Shaping a minibinder against a bacterial family 2 glycosyltransferase

The starting design was a helical minibinder set against a bacterial glycosyltransferase family 2 protein.

Target: MLADTRPILSVIVPVYNVEDTLSKCVDSILDQPFRDLELILVDDGSPDRSGTMCDEIAFRDSRVVVVHKANGGLSSARNAGLDIARGQFISFVDSDDWVSSDFYVENINILSHVKSLDMILLMSKRSMRTLNPRH

Starting design: MTEEEREIMLEVLRELNNLQDEFEKAIKENDPKAYELEKKFKEQIKFFELLVRYYYEKYGTPLYFVVYYQSPEMFYKDLEKLEKKLKKKKKKK

Computed backbone of the complex, before any changes:
């Protein structure tokens, strides 16, 4: 019986000119209680320190995979991440955004155990809303 | 499940990414094509959901399922702004 080495979750983060926000985004993903993930940082030809920061992050955490590519825009970066993603689940997170600490535990658990699937559509940080605001 | 089935699901996600990019470009350019692109995006989401449900029934576990895309609220706001701009352009005739 071969061991299952595939991570459960691939988180794809396109990176372009985000040296000021990248660390917060990455920390929100890597510090999750849900640990069985790979983080794919796709450097879309960043002109600032963002690309170097991706490499520094990968040095610190073996779950991080970095792809450096020529600038091609958001969809090309997301699709480059999809080309190498190994996870059963896929999550796209913008590099100027972050996710709540229990987001993946809750969503993966729901999706793994129910027959009816509700896709969770999360957007840029301006549209980021929890499905259950604390009000 | 097979790698071929996984690639089908990934290709659907690639198309969703491409449609989102085209929609955002059309909104930026005030191009009424945004309405057709939003329709195509919703159809592709429904197709993705059907495939997810089909593979879940076939294999007993989901294959692909958490996708961060534009929220329905954001689509509505962008299309509402576009509609207002197009109505102003029509009145200036």
């Amino acid at each position: 019986m071969l061991a299952d080495t595939r991570p459960i979750l691939s988180v794809i983060v396109p990176v372009y000119n985000v040296e000021d926000t990248l660390s917060k985004c990455v920390d929100s993903i890597l510090d999750q209680p849900f640990r069985d993930l790979e983080l794919i940082l796709v450097d879309d030809g960043s002109p600032d320190r963002s690309g170097t920061m991706c490499d520094e992050i990968a040095f610190r955490d073996s779950r991080v995979v970095v792809v450096h590519k020529a600038n091609g825009g958001l969809s090309s970066a997301r699709n480059a991440g999809l080309d190498i993603a190994r996870g059963q689940f896929i999550s796209f997170v913008d590099s100027d955004d972050w996710v709540s600490s229990d987001f993946y535990v809750e969503n993966i658990n729901i999706l793994s155990h129910v027959k009816s699937l509700d896709m969770i559509l999360l957007m840029s940080k301006r549209s980021m809303r929890t499905l259950n605001p604390r009000h | 499940m097979t790698e071929e089935e996984r690639e089908i699901m990934l290709e659907v996600l690639r198309e969703l990414n491409n449609l989102q990019d085209e929609f955002e470009k059309a909104i930026k350019e005030n191009d009424p094509k945004a309405y057709e692109l939003e329709k195509k995006f919703k159809e592709q989401i429904k197709f993705f959901e059907l495939l997810v449900r089909y593979y879940y029934e076939k294999y007993g576990t989901p294959l692909y399922f958490v996708v961060y895309y534009q929220s329905p609220e954001m689509f509505y706001k962008d299309l509402e702004k576009l509609e207002k701009k197009l109505k102003k352009k029509k009145k200036k005739k």

The binder's first helix lay along the target's Ser75 to Asp83, its second met the region around target Leu117, and its third rested on target Phe89, Phe92 and Leu121. All structures and binding effects here were computed, not measured.

Round 1 introduced A34V and V52I, and the target was predicted to find the binder an essentially unchanged partner. Binder position 34 made no lasting contact either way. The pose shifted, and the longer Ile52 traded target Leu117 for Leu121, one hydrophobic neighbor for another. Neither change was kept.

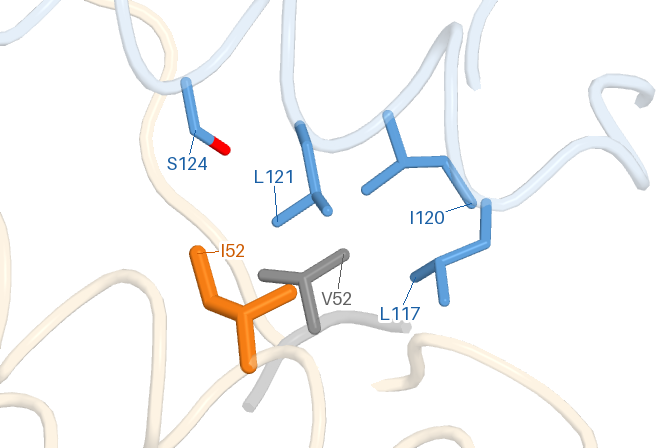
V52I near target Leu117 and Leu121, with the old side chain gray, the new one orange and target residues blue. The close-ups each come from a single predicted structure, whose polar contacts are dashed; a bond that most other predictions lack is treated as absent in the text.

In round 2, the short version for P62L with S71A was likely no difference in binding. Binder position 62 exchanged a backbone hydrogen bond to target Gln88 and packing on Ser112 for nonpolar contact with Val114 and Leu117, perhaps an even trade. Position 71 stopped brushing target Met123. Both were dropped.

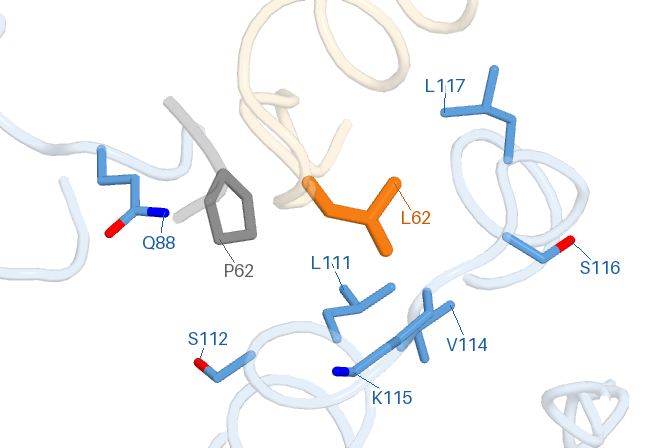
P62L near target Gln88, Ser112, Val114 and Leu117.

Round 3 tried R6A and Y69W, and predicted binding deteriorated versus the parent sequence. No reliable pose emerged. Alanine could not reproduce binder Arg6's hydrogen bonds to the backbone of target Ala85 and Gly87, and tryptophan enlarged a ring resting on target Leu121. Either could have been responsible.

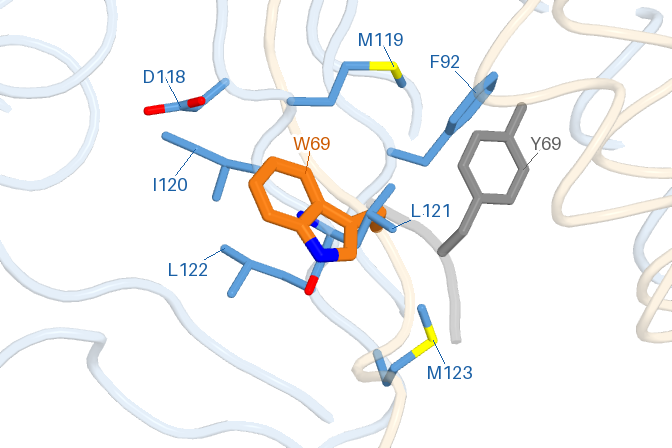
Y69W laid onto the earlier pose, near target Leu121 and Leu122.

In round 4, grafting I45T, Y56E, F65Y and Y69F onto the parent sequence loosened its modelled grip. Placement was again uncertain. Among other effects, the set put a charge where binder Tyr56 had lain against target Lys115 and added a hydroxyl near target Phe89 and Ile120, but no single cause could be separated.

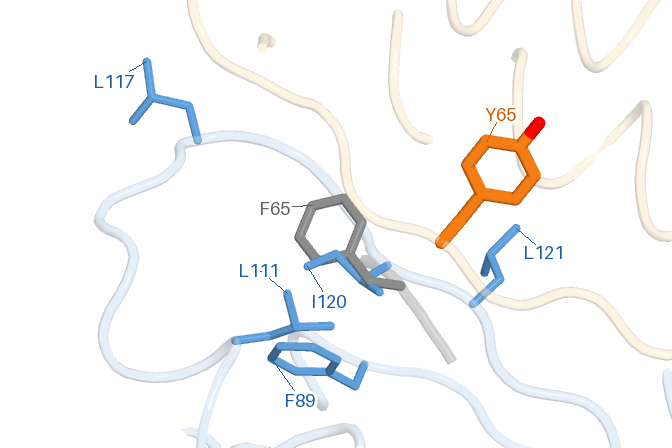
F65Y near target Phe89 and Ile120.

Carrying L10E and E49D in round 5, the design was predicted to be a weaker binder than the parent sequence, and it found no dependable pose. Binder Glu49 had lacked a stable contact, while Leu10 had grazed target Leu82. A carboxylate beside that greasy side chain was a plausible, unisolated cause.

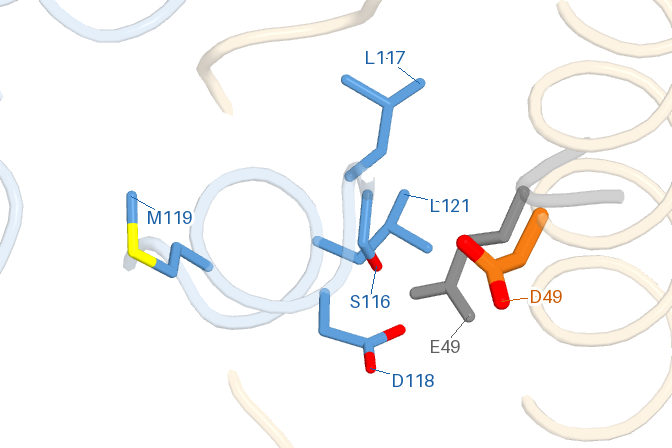
E49D near target Leu117, Asp118 and Met119.

With V66I and S71L engineered in for round 6, the target was predicted to find a far tighter partner. The pose shifted. Binder position 66 moved from target Phe89 to Tyr104, and Leu71 settled against target Phe92, where serine had only skimmed Met123. Binder Leu10 also gained target Ile90, and Leu63 gained Ile8 and Phe89. Larger nonpolar side chains apparently seated the third helix better on this hydrophobic surface. The pair entered the parent sequence.

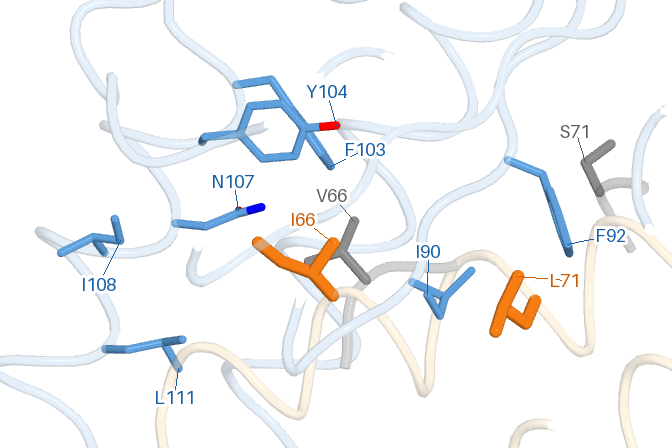
V66I and S71L near target Phe92 and Tyr104.

The verdict on Y56Q in round 7 was likely far worse binding. Binder Tyr56 had been resting on target Ile120, and glutamine left no trustworthy pose. As with the earlier glutamate, a flexible polar side chain may have been a poor substitute for the ring.

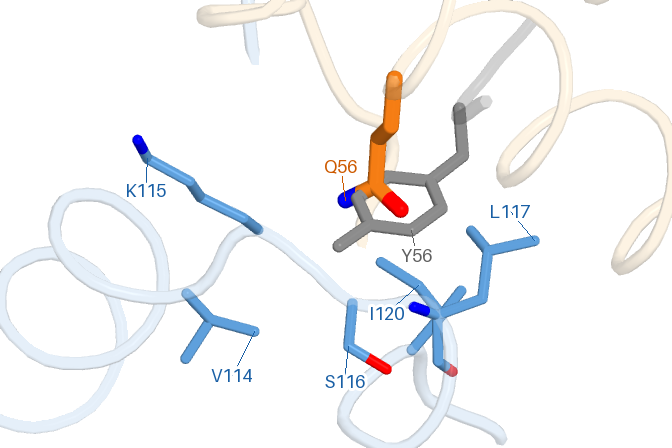
Y56Q near target Leu117 and Ile120.

Round 8 made L10I, and predicted binding improved over the parent sequence. Binder Leu10 had packed against target Ile90, whereas isoleucine only lightly met Leu82 and Ile90, so local contacts did not explain the gain. Elsewhere, binder Arg53 reached target Leu117, Pro62 reached Ile108, and Tyr68 hydrogen-bonded to the Ile90 backbone. The change was carried forward.

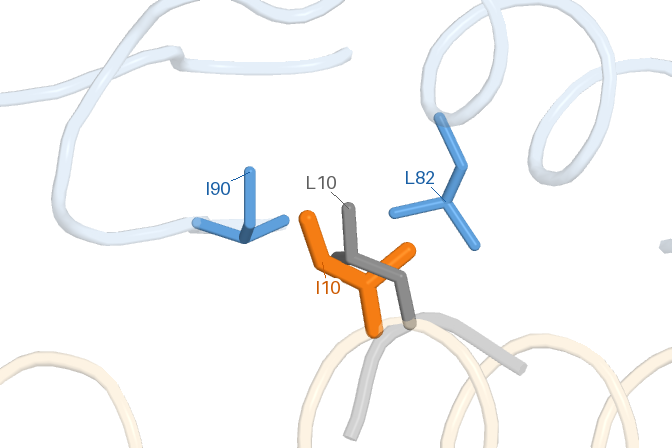
L10I with target Leu82 and Ile90.

Adding F75Y in round 9 greatly loosened the modelled grip. Binder Phe75 had just grazed target Arg78 and Phe92, and tyrosine held no lasting contact. The pose moved, and binder Leu13 lost target Phe92. Why one peripheral hydroxyl did so much was unclear.

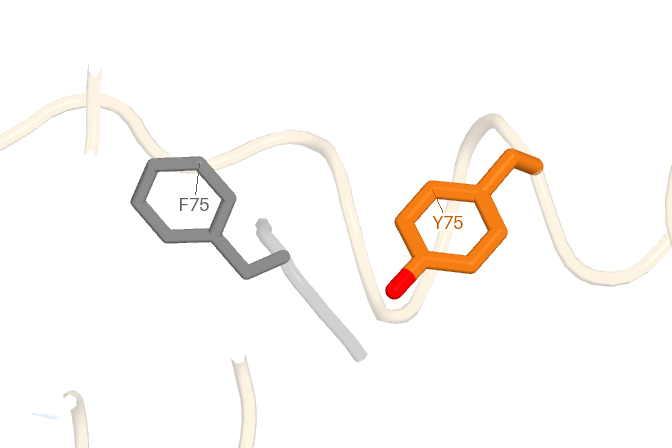
F75Y, with the old binder laid onto the new pose and no target residue close enough to draw.

Carrying R14K, T61N, V67F and F75Y in round 10, the design was predicted to be a stronger binder than the parent sequence. Binder Lys14 kept the salt bridge to target Asp83 and added packing on Asn79 and Leu82. Binder Phe67 retained valine's contacts with target Leu9 and Phe89 and swapped Ile90 and Ser91 for Ile8, Phe34 and Tyr104, a hydrophobic cluster suited to a ring. Binder Asn61 made no stable contact, and Tyr75 remained marginal, so its earlier penalty seemed to depend on context. All four were kept, with the credit undivided.

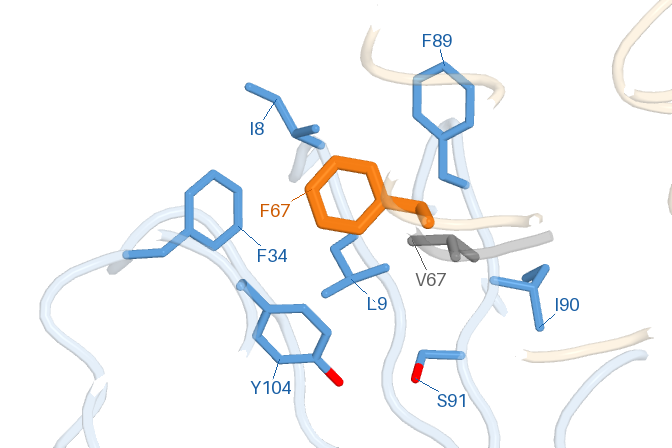
V67F among target Ile8, Leu9, Phe34, Phe89 and Tyr104.

Given K14E in round 11, the target was expected to find the binder a looser partner. Glutamate replaced the salt bridge to target Asp83 with like charges side by side and lost the packing on Asn79 and Leu82. This lone change argued for a positive charge here.

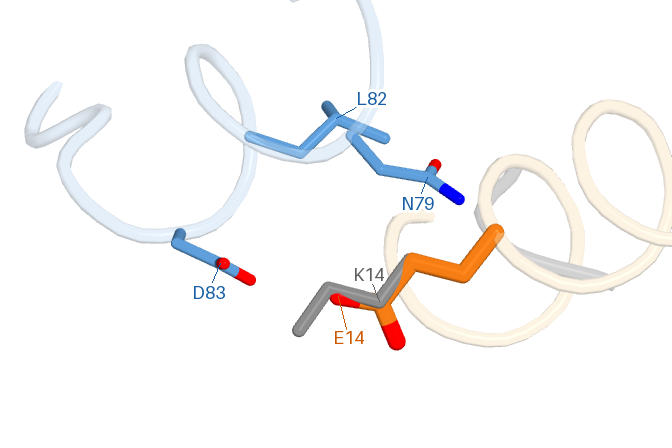
K14E near target Asn79, Leu82 and Asp83.

For N18Y and Q70L in round 12, the short version was likely much worse binding. Binder Asn18 had hydrogen-bonded to target Asn79, and Gln70 to target Ser91. Tyr18 found no firm contact, and Leu70 kept target Phe103 but lost Met128. Giving up the amides probably cost more than added hydrophobicity could repay.

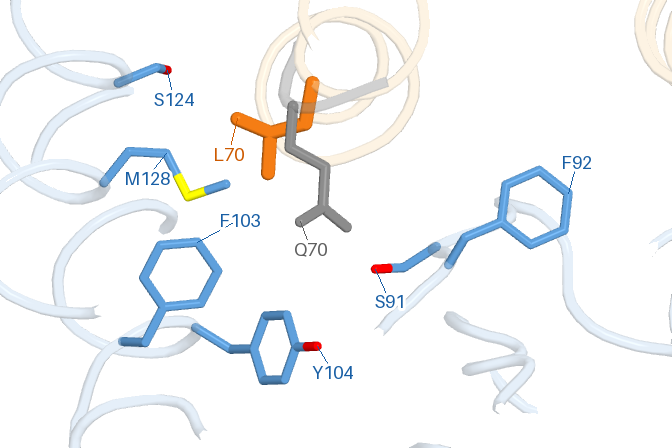
Q70L near target Ser91, Phe103 and Met128.

Round 13 tested D78I, and predicted binding held about steady versus the parent sequence. The binder's salt bridge to target Arg78 became a glancing touch, suggesting that it contributed little, as is common when water competes for the charges. Aspartate stayed.

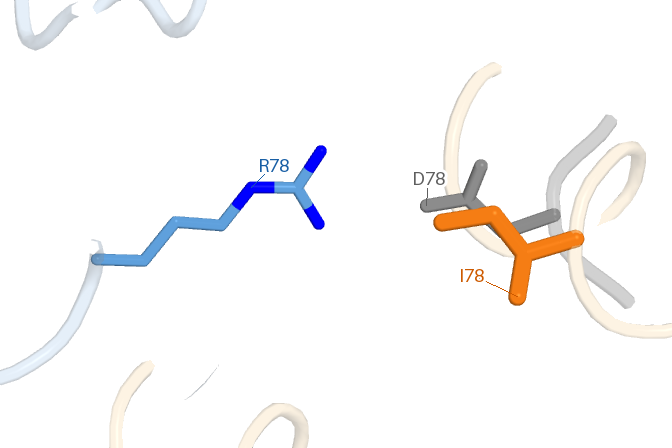
D78I beside target Arg78.

In round 14, grafting on L63V, Y68W, Q70R and Y75V sharply loosened the modelled grip. In a shifted pose, binder Trp68 left target Phe89 and Ile90 for Arg78, Phe92, Met128 and Leu131, while Val63, Arg70 and Val75 had no lasting partners. The bigger ring's new contacts apparently could not offset those losses.

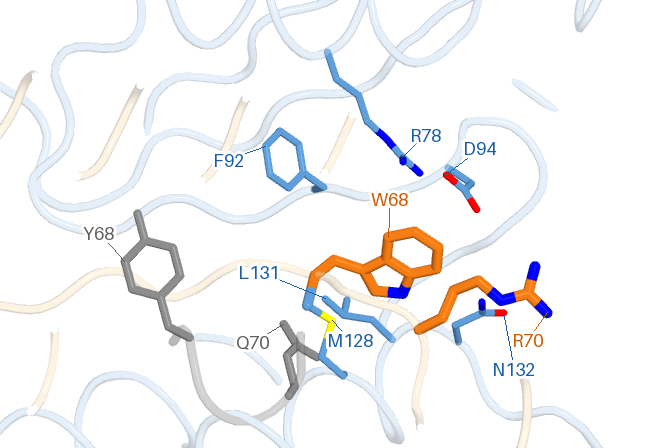
Y68W and Q70R, with the old binder laid onto the new pose, near target Arg78, Phe92 and Met128.

Carrying N17L, I66V, F67V and L71S in round 15, the design was predicted to be far weaker than the parent sequence. Binder Leu17 lost asparagine's hydrogen bonds to target Ser75 and Asn79. The other changes restored the smaller starting residues, and the pose shifted: binder position 66 left target Asn107 and Ile108, position 67 left its cluster, and position 71 left Phe92. Polar and hydrophobic anchoring seemed to fail together.

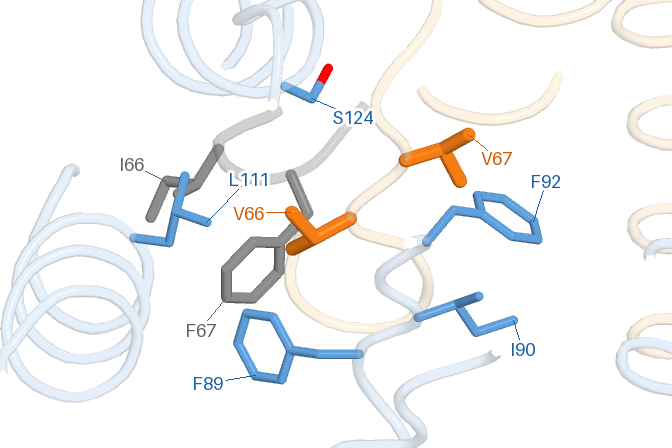
I66V and F67V, with the old binder laid onto the new pose, near target Phe89, Ile90 and Leu111.

With R6V, I66Y, F67V and Q70F in round 16, the target was predicted to find a much looser partner. The pose moved. Binder Val6 lost the hydrogen bonds to target Ala85 and Gly87, and Phe70 lost the one to Ser91. Binder Tyr66 gave up target Ile108 and Leu111, and Val67 no longer reached Ile8 or Phe34. Any of these may have mattered.

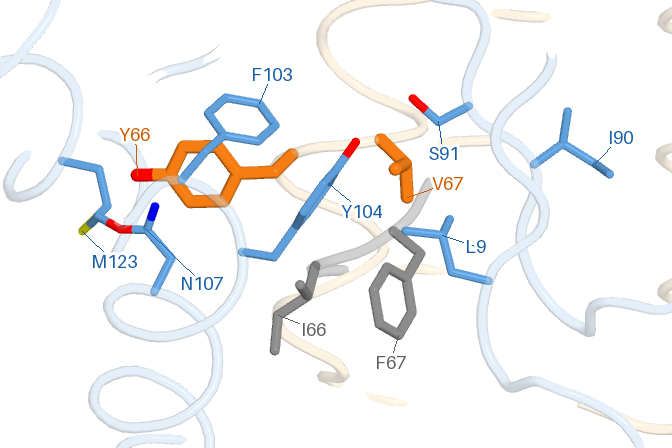
F67V and I66Y near target Leu9, Tyr104 and Asn107.

In round 17, N18V, Q20D, L63P and D78E came out as likely far worse for binding. Binder Asp20 took over the salt bridge to target Arg78 from position 78, Val18 lost the hydrogen bond to target Asn79, and Pro63 traded packing on target Phe89 for a backbone hydrogen bond to Gln88. As the pose shifted, binder Ile10 and Leu13 left target Ile90, a loss the new polar contacts seemingly did not cover.

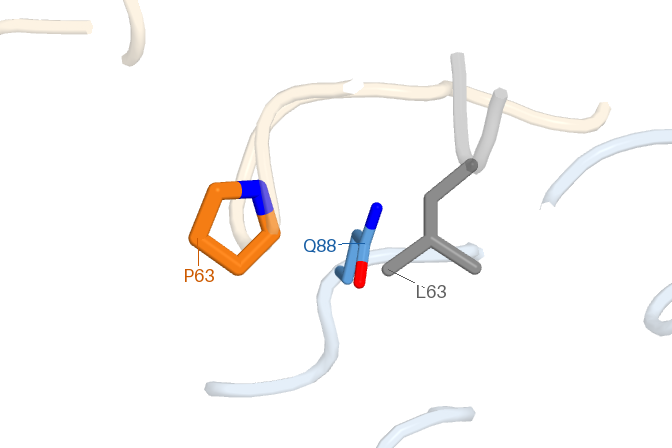
L63P near target Gln88, with the old binder laid onto the new pose.

The best design was therefore that of round 10, carrying L10I, R14K, T61N, V66I, V67F, S71L and F75Y. It was predicted to bind far better than the start, with a confidently modelled interface.

Final design: MTEEEREIMIEVLKELNNLQDEFEKAIKENDPKAYELEKKFKEQIKFFELLVRYYYEKYGNPLYFIFYYQLPEMYYKDLEKLEKKLKKKKKKK

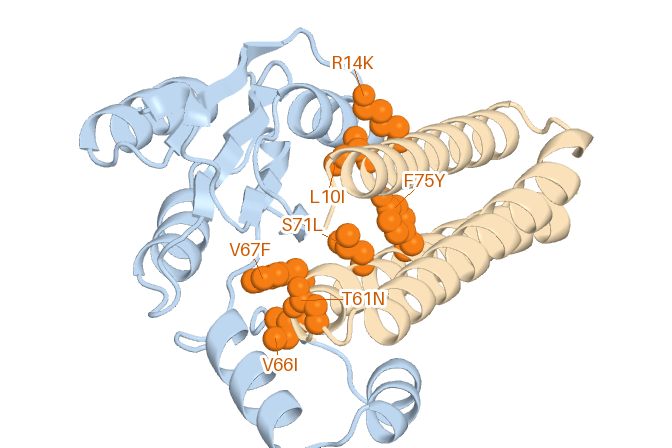
The final complex, with the target pale blue, the binder pale orange and side chains differing from the start as orange spheres.

The predictions favored a hydrophobic third helix, with binder Ile66 against target Ile108 and Leu111, aromatic Phe67 among Ile8, Leu9, Phe34, Phe89 and Tyr104, and Leu71 on Phe92. Binder Ile10 and Leu13 covered target Leu82 and Ile90. Around this core they favored a positive residue at binder position 14 facing target Asp83 and, on evidence from combined changes only, hydrogen bonding from binder Arg6 to the target backbone, Asn17 and Asn18 to Asn79, and Gln70 to Ser91. The salt bridge to target Arg78 looked dispensable. They disfavored an acid at binder position 14, replacing the ring at 56 with a polar chain, and sets of changes that shrank the hydrophobic anchors or removed the hydrogen-bonding amides.